# Reading a nanobody interface with a RelE/ParE family toxin

The target is a RelE/ParE family toxin, or possibly one domain of it, from a type II toxin-antitoxin system of Bacteroidales. The site is a mostly helical surface, with one strand residue, that mixes nonpolar and charged side chains. The binder is a 125-residue nanobody.

Target sequence: MEIIWEDEASEQLKKIIDFYLQVAGPRTTEKILDKIENTANRLALFPCMGPLESELADLSYTYRSIVTHPHYKIIYRVTEKVIYIVGIWDCRQDPERLKSLITKKKE

Starting nanobody: EVQLVESGGGLVQPGGSLRLSCAASGVTFSRNLMGWFRQAPGKGREFVATHTKALGVTRTNYADSVKGRFTISRDNAGNSVYLQMNSLRAEDTAVYYCLFNKKAFLIDDPEYAYWGQGTQVTVSS

Predicted complex (target, then binder):
Amino acid sequence: MEIIWEDEASEQLKKIIDFYLQVAGPRTTEKILDKIENTANRLALFPCMGPLESELADLSYTYRSIVTHPHYKIIYRVTEKVIYIVGIWDCRQDPERLKSLITKKKE
Amino acid sequence: EVQLVESGGGLVQPGGSLRLSCAASGVTFSRNLMGWFRQAPGKGREFVATHTKALGVTRTNYADSVKGRFTISRDNAGNSVYLQMNSLRAEDTAVYYCLFNKKAFLIDDPEYAYWGQGTQVTVSS
Repeated sequence: MEIIWEDEASEQLKKIIDFYLQVAGPRTTEKILDKIENTANRLALFPCMGPLESELADLSYTYRSIVTHPHYKIIYRVTEKVIYIVGIWDCRQDPERLKSLITKKKE
Repeated sequence: EVQLVESGGGLVQPGGSLRLSCAASGVTFSRNLMGWFRQAPGKGREFVATHTKALGVTRTNYADSVKGRFTISRDNAGNSVYLQMNSLRAEDTAVYYCLFNKKAFLIDDPEYAYWGQGTQVTVSS
């Protein structure tokens, strides 16, 4: 299946990249990206492997999530041919903020 | 294996424009860096510009000497990188080398970097 990163997810990933480039340098940043990419590539083989995201259950799309190292989770939805990555979320944050982040791009 | 084919060099007058192209084979779309370095006669190889793809994120960087005059871009497939060079100066005269790196942020690290053969740009009145 094809993987597409939606704009909000790309912005969240950019912030993660900028943070690790600044505090840990490019080699550590590459390692973080390796883990995120490996998790995303598994979704292309097994689109429904991530459990349904309970914090988003009342939204119009069916959202799933999967944890990736170090402490992020990928928020995604599945169509016939495409996996849309809609967010990459820091698991240490308040779960209620997840819904506001995902829904702010609905316009 | 990654292979890089450069084109677009030539002779141009000061103030003129050229567009360099580099086509890569054996590359992925998800994470990599492509870019340009240049080497003037009697000098070392110098950074010009990079275009980074890191999953859904893209980034560009420019040497201070070329900011505002040069623009780096990629085609939609991500296999080719372009350098639009405007307002060219005599100091831009160099062999321009295409760079590919399998790692998005390890620019010219020799473990992961691949280089093209170079294309000559000459700015002369």

All structures and outcomes here are computed, not measured. Numbering runs sequentially along each chain instead of following an antibody scheme.

The nanobody meets the target through its CDR loops. CDR1 faces the target's Glu30, Asp34 and Glu37, CDR2 runs from Trp5 to Asp18 and reaches Ile36, and CDR3 covers the area around Pro26 and Arg27. Below, substituted positions always belong to the binder and their contact partners to the target. Each variant is made from the current lead, initially the starting design, and compared with it.

## Arg31→His + Gly56→Phe + Val57→Ile

Problem: Is this variant, altered in CDR1 and CDR2, predicted to be a poorer binder than the current lead?

Solution: Yes, a poorer one. His31 keeps hydrogen bonds where arginine forms salt bridges with the target's Glu30, Asp34 and Glu37. Phe56 trades a backbone hydrogen bond to Ser10 for contact with Trp5, Ser10 and Leu13, while Ile57 loses Ser10 and Ile17. Losing positive charge beside an acidic patch is a plausible cost, but no substitution is isolated.

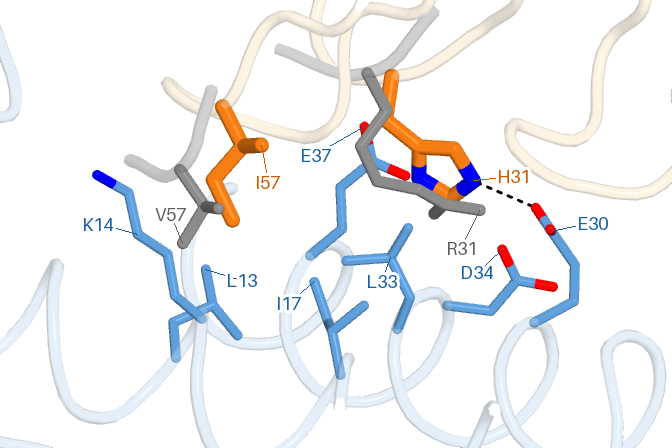
Arg31→His and Val57→Ile, with old side chains gray, new ones orange, and target residues including Ile17, Glu30, Asp34 and Glu37 blue. Each close-up shows one of several predicted models, with close polar atoms joined by dashes; the description keeps to bonds found in a majority of the models.

## Gly56→Ala

Problem: If you tried Gly56→Ala in CDR2, what would you expect for binding?

Solution: A predicted improvement, and this variant becomes the current lead. Glycine's backbone hydrogen bond to the target's Ser10 gives way to contact between alanine and Trp5. Meanwhile binder Leu55 leaves Trp5 and Val57 leaves Ser10. The methyl group may sit well against the aromatic ring, and alanine may also steady the loop.

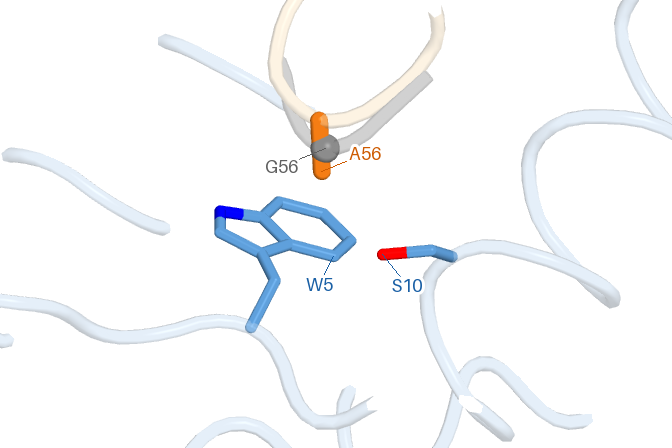
Gly56→Ala beside target Trp5 and Ser10.

## Lys53→Ser + Ala56→Gly + Thr58→Glu

Problem: Would these CDR2 substitutions hurt the binder's modelled grip?

Solution: Yes, they are predicted to weaken it. Positions 53 and 58 have no lasting contact with the target before or after. Gly56 gives up Trp5 and only grazes Ser10. That fits a preference for alanine, although the other changes could matter indirectly.

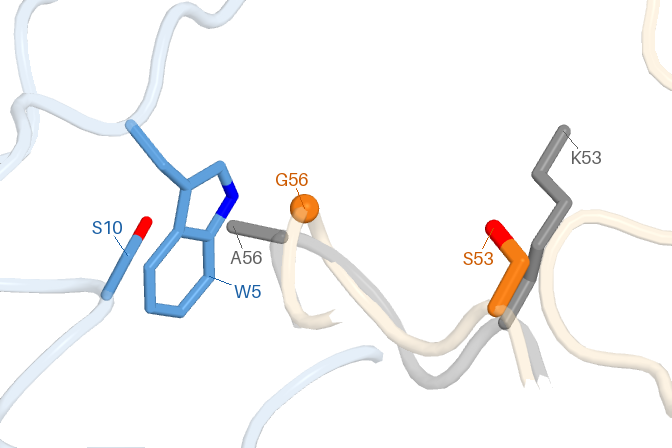
Ala56→Gly and Lys53→Ser, shown with target Trp5 and Ser10.

## Thr52→Val + Ala104→Ser + Asp109→Tyr

Problem: Up, down or flat: where does predicted binding go after these changes in CDR2 and CDR3?

Solution: Up, and all three substitutions carry forward into the current lead. Position 52 stays clear of the target, and Ser104 keeps alanine's backbone hydrogen bond to Glu30. Tyr109 replaces a salt bridge to Arg27 by resting against that side chain. Aromatic rings often pair well with arginine, but the gain cannot be assigned to any one change.

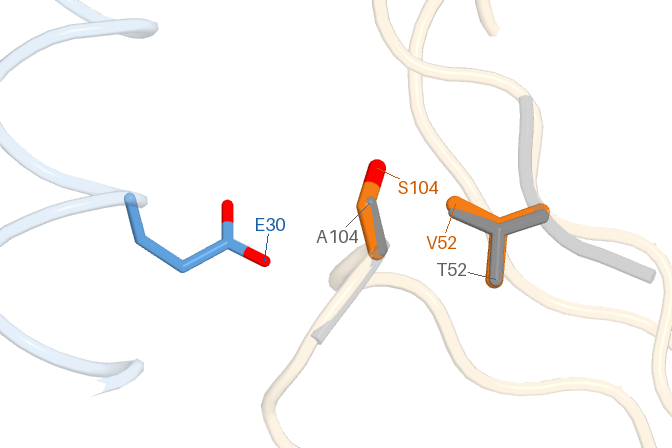
Ala104→Ser and Thr52→Val, shown with target Glu30.

## Ser30→Arg + Ala56→Gly + Lys103→Arg

Problem: Does one substitution in each CDR, as given here, render the modelled binder less effective?

Solution: Yes, less effective. Serine's hydrogen bond to the target's Glu37 disappears, and Arg30 merely brushes that residue. Gly56 swaps the Trp5 contact for a backbone hydrogen bond to Ser10. Arg103 adds a salt bridge to Asp34, which apparently does not offset the other changes.

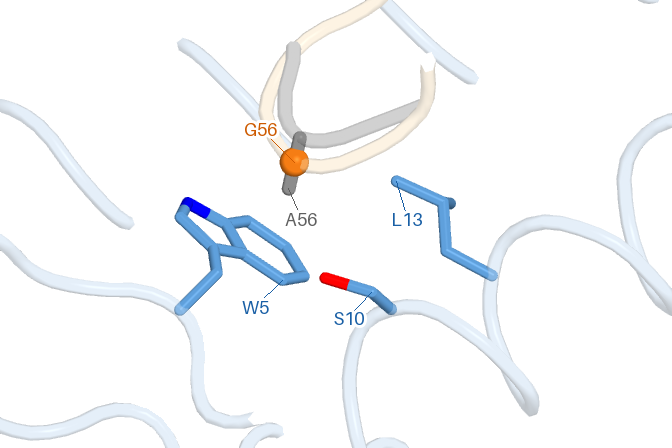
Ala56→Gly near target Trp5, Ser10 and Leu13.

## Val57→Trp + Lys103→Tyr + Leu106→Phe

Problem: Is this set of aromatic substitutions in CDR2 and CDR3 a predicted upgrade?

Solution: No, it is a large downgrade. Each ring keeps its predecessor's target partners: Leu13, Lys14 and Ile17 for position 57, Glu30 for 103, and Pro26, Arg27 and Glu30 for 106. The contacts do not explain the drop, though crowding or the lost lysine charge might.

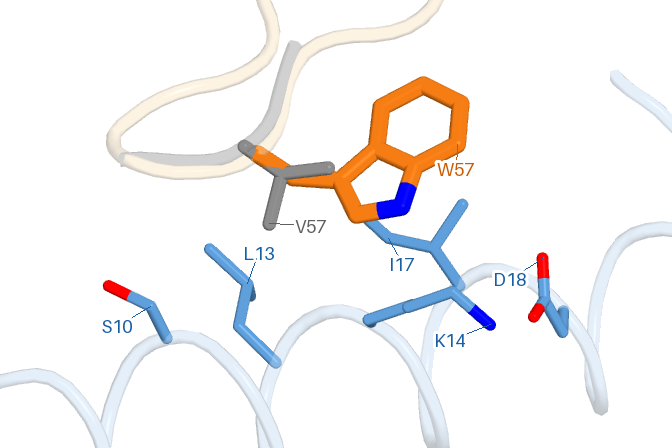
Val57→Trp among target Ser10, Leu13, Lys14, Ile17 and Asp18.

## Arg31→Met + Ser104→Arg + Phe105→Tyr

Problem: Is this CDR1 and CDR3 variant expected to bind more poorly than the current lead?

Solution: Yes, it is predicted to be poorer. Met31 has no stable contact with the target, and binder Ser30 loses its hydrogen bond to Glu37. Arg104 takes over the salt bridges to Glu30, Asp34 and Glu37, and binder Lys103 gains one to Asp34. Tyr105 keeps phenylalanine's contacts. Serving the acidic patch from CDR3 may not make up for a detached CDR1, though the added hydroxyl could also cost something.

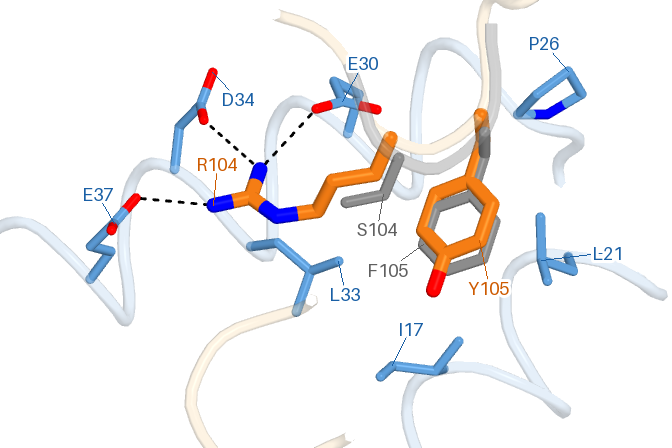
Phe105→Tyr and Ser104→Arg with target residues including Ile17, Leu21, Glu30, Asp34 and Glu37.

## Leu55→Pro

Problem: If you put proline at CDR2 position 55, what binding prediction would you anticipate?

Solution: A steep decline. Leucine nestles against the target's Leu13, Ile36 and Glu37, whereas the proline variant cannot be placed reliably on the target. Proline is shorter and constrains the backbone, so it probably both empties this spot and distorts the loop.

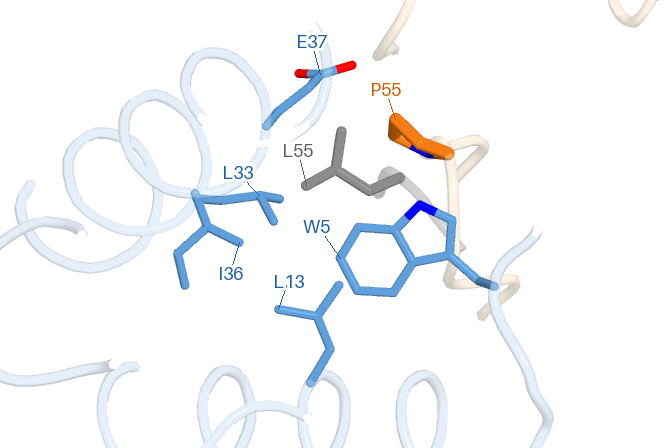
Leu55→Pro near target Trp5, Leu13, Leu33, Ile36 and Glu37.

## Ala56→Ser

Problem: Would Ala56→Ser in CDR2 hurt the predicted grip on the target?

Solution: No, binding should hold steady, and the current lead keeps alanine. Serine preserves the contact with the target's Trp5 and adds a hydrogen bond to Ser10. That bond may only repay the cost of taking a hydroxyl away from water.

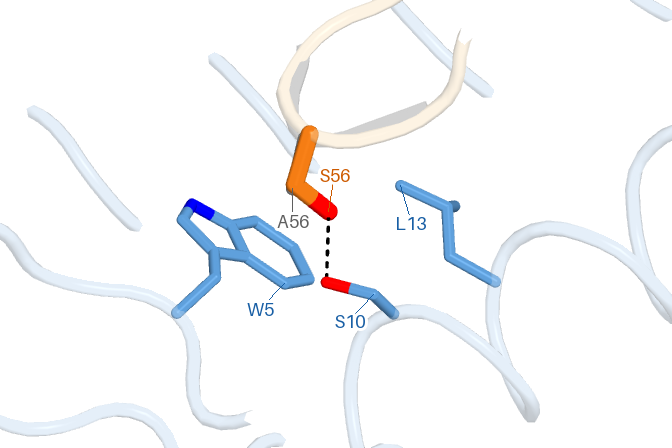
Ala56→Ser beside target Trp5, Ser10 and Leu13.

## Lys103→Arg

Problem: Is computed binding up, down or flat after Lys103→Arg in CDR3?

Solution: Flat, so lysine stays. Both side chains lie against the target's Glu30, and arginine adds salt bridges to Glu30 and Asp34. Binder Arg31 already pairs with these acids, which may leave little to gain.

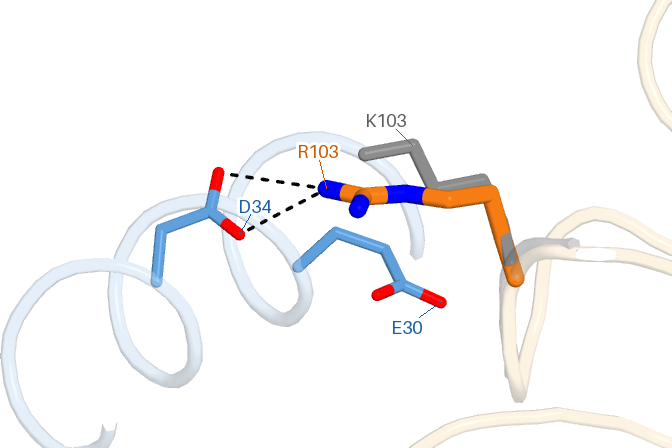
Lys103→Arg with target Glu30 and Asp34.

## Val57→Trp + Phe105→Lys + Leu106→Tyr

Problem: Do these CDR2 and CDR3 substitutions make the binder less effective in the prediction?

Solution: Yes, far less effective. No dependable binding arrangement emerges, so the new contacts are unknown. In the current lead, Phe105 lies on the target's Ile17, Leu21, Pro26, Thr29 and Leu33. A charged lysine would suit that largely nonpolar patch badly, but the bulkier residues at 57 and 106 may share the blame.

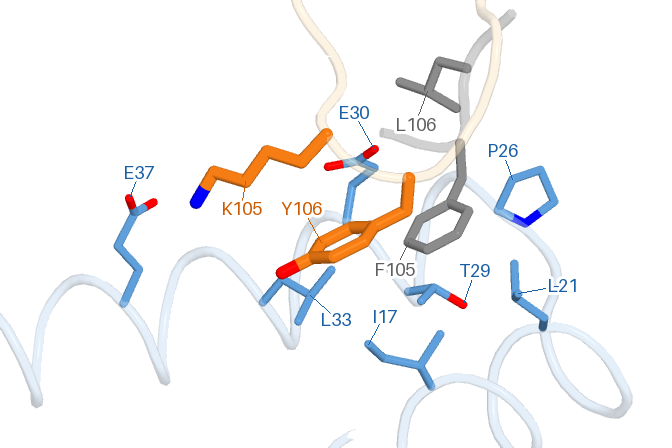
Phe105→Lys and Leu106→Tyr, overlaid on the current lead's pose, with target residues including Ile17, Leu21, Pro26 and Leu33.

## Leu106→Phe

Problem: Is Leu106→Phe in CDR3 an upgrade for predicted binding?

Solution: No, it is a downgrade. Phenylalanine touches the same target residues as leucine, Pro26, Arg27 and Glu30, and binder Ala56 picks up Ser10. These contacts offer no clear explanation. A flat ring may fit less well than a branched chain, consistent with the declines in both earlier variants that have an aromatic residue here.

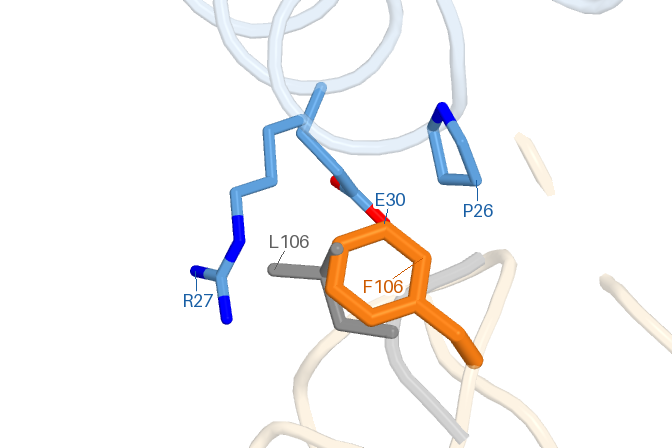
Leu106→Phe against target Pro26, Arg27 and Glu30.

## Phe105→Tyr

Problem: Is the CDR3 variant Phe105→Tyr modelled as a poorer binder than the current lead?

Solution: Yes, a poorer binder. Tyrosine keeps the target's Ile17, Leu21 and Leu33 and the backbone hydrogen bond to Glu30, but loses Pro26 and Thr29. Elsewhere, binder Ala56 touches Ser10, and Arg59 comes up against the like-charged Lys14. The earlier Tyr105 variant also declines despite keeping Pro26 and Thr29, so the likelier common problem is a polar hydroxyl in a nonpolar setting.

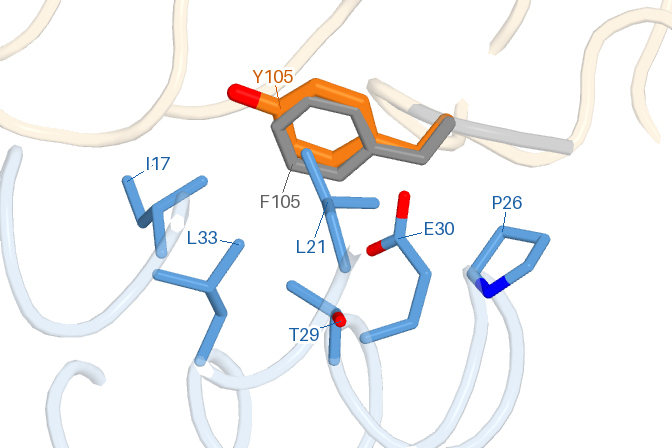
Phe105→Tyr among target Ile17, Leu21, Pro26, Thr29, Glu30 and Leu33.

## Arg31→Phe

Problem: What would you expect for binding if you tried Arg31→Phe in CDR1?

Solution: A large predicted decline. Arginine forms salt bridges with the target's Glu30, Asp34 and Glu37, hydrogen bonds to the Glu30 backbone and leans on Leu33. With phenylalanine, the binder finds no convincing position. This single substitution suggests that the acidic patch needs a charged, hydrogen-bonding partner, which a nonpolar ring cannot supply.

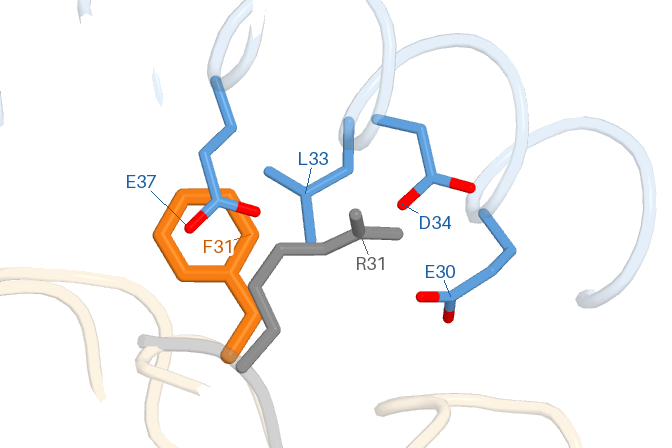
Arg31→Phe facing target Glu30, Leu33, Asp34 and Glu37.

## Ser30→Arg

Problem: Would Ser30→Arg alone, in CDR1, hurt the binder's computed grip?

Solution: Yes, it is predicted to weaken binding greatly. Serine hydrogen bonds to the target's Glu37, while arginine settles on no target partner. Opposite charges nearby do not guarantee a salt bridge, and the long side chain may be poorly placed to form this one.

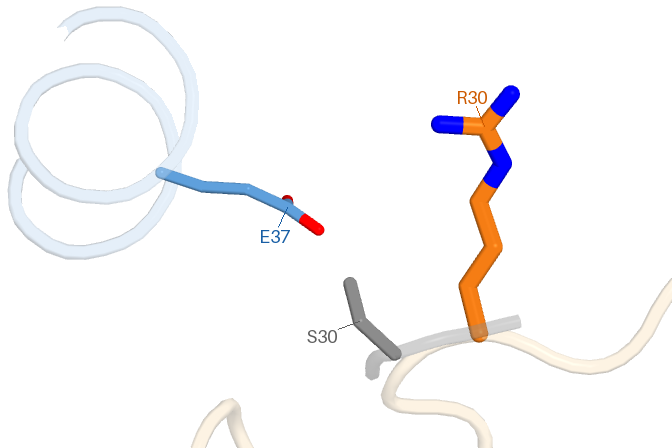
Ser30→Arg near target Glu37.

## Ser30→Arg + Arg59→Ser + Lys103→Arg

Problem: Up, down or flat: what is predicted for this variant, altered in all three CDRs?

Solution: Flat, and the current lead is unchanged. Arg30 hydrogen bonds to the target's Asn41 instead of Glu37. Ser59 gives up the salt bridge to Asp18, and Arg103 gains salt bridges to Glu30 and Asp34. The cost of Arg30 evidently depends on context. Its new partner may help, but these contacts do not settle what compensates.

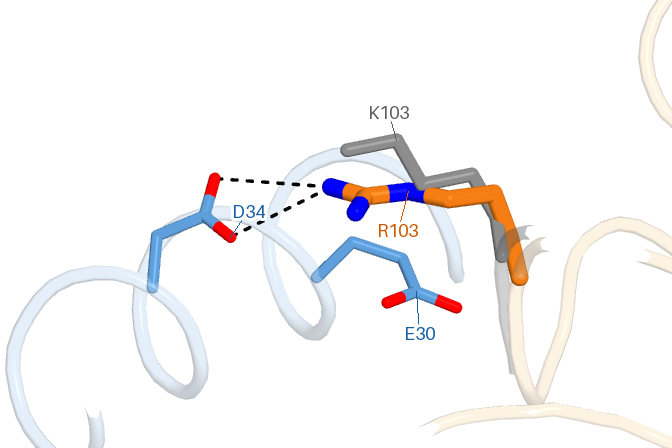
Lys103→Arg beside target Glu30 and Asp34.

## Arg31→Thr + Arg59→Trp + Phe105→Gln

Problem: Do these substitutions, spread over the three CDRs, make the modelled binder less effective?

Solution: Yes, much less effective. The variant yields no trustworthy complex. It removes the charges that pair with the target's acidic patch and Asp18, and it puts a polar amide where phenylalanine covers Ile17, Leu21 and Leu33. Single substitutions point to positions 31 and 105 as likely causes, but their shares are unknown.

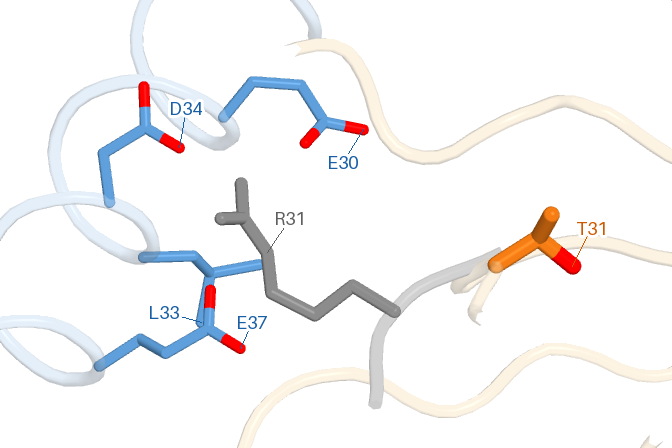
Arg31→Thr, overlaid on the current lead's pose, with target Glu30, Leu33, Asp34 and Glu37.

## Leu55→Val

Problem: Is Leu55→Val in CDR2 a predicted upgrade over the current lead?

Solution: No, it is a downgrade. Valine keeps the target's Leu13 and gains Trp5, but loses Ile36 and Glu37. Together with the proline result, this suggests that the position needs leucine's reach as well as its nonpolar character.

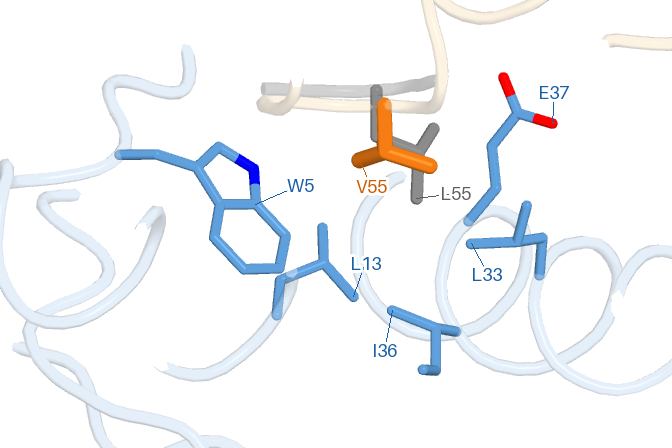
Leu55→Val among target Trp5, Leu13, Leu33, Ile36 and Glu37.

## The final design

The best design carries Thr52→Val + Gly56→Ala + Ala104→Ser + Asp109→Tyr. It is predicted to bind far better than the starting nanobody, with moderate confidence in the modelled interface.

Final sequence: EVQLVESGGGLVQPGGSLRLSCAASGVTFSRNLMGWFRQAPGKGREFVATHVKALAVTRTNYADSVKGRFTISRDNAGNSVYLQMNSLRAEDTAVYYCLFNKKSFLIDYPEYAYWGQGTQVTVSS

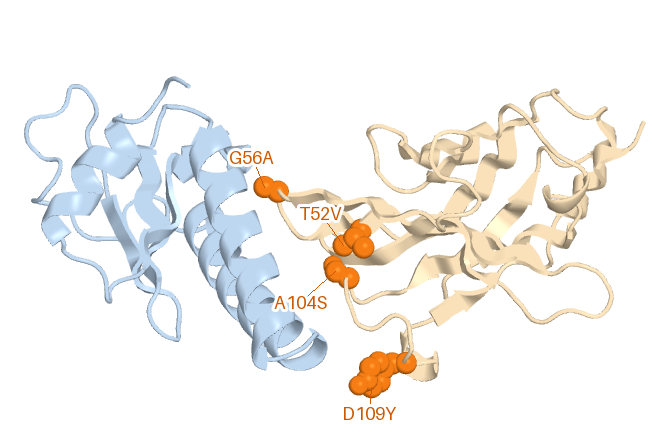
The final complex, with the target pale blue, the binder pale orange and side chains that differ from the start as orange spheres.

## What this target wants from a binder

The predictions favor arginine at binder position 31, facing the target's Glu30, Asp34 and Glu37, with a small serine at 30 hydrogen bonding to Glu37. Extra salt bridges from position 103 bring no clear benefit, and lysine and arginine do equally well there.

On the nonpolar surfaces, they favor specific shapes: phenylalanine at 105 over the target's Ile17, Leu21 and Leu33, leucine at 55 reaching from Leu13 to Ile36, and leucine at 106 against Pro26 and Arg27. Position 56 does best with a small side chain, alanine or serine, beside Trp5. Val57, Arg59 and the trio of Val52, Ser104 and Tyr109 belong to the best design, but none is tested alone.

The predictions argue against removing the charge at 31, shortening Leu55, returning to glycine at 56, adding polarity at 105 or placing an aromatic ring at 106. Arginine at 30 is risky, being tolerated in only one combination.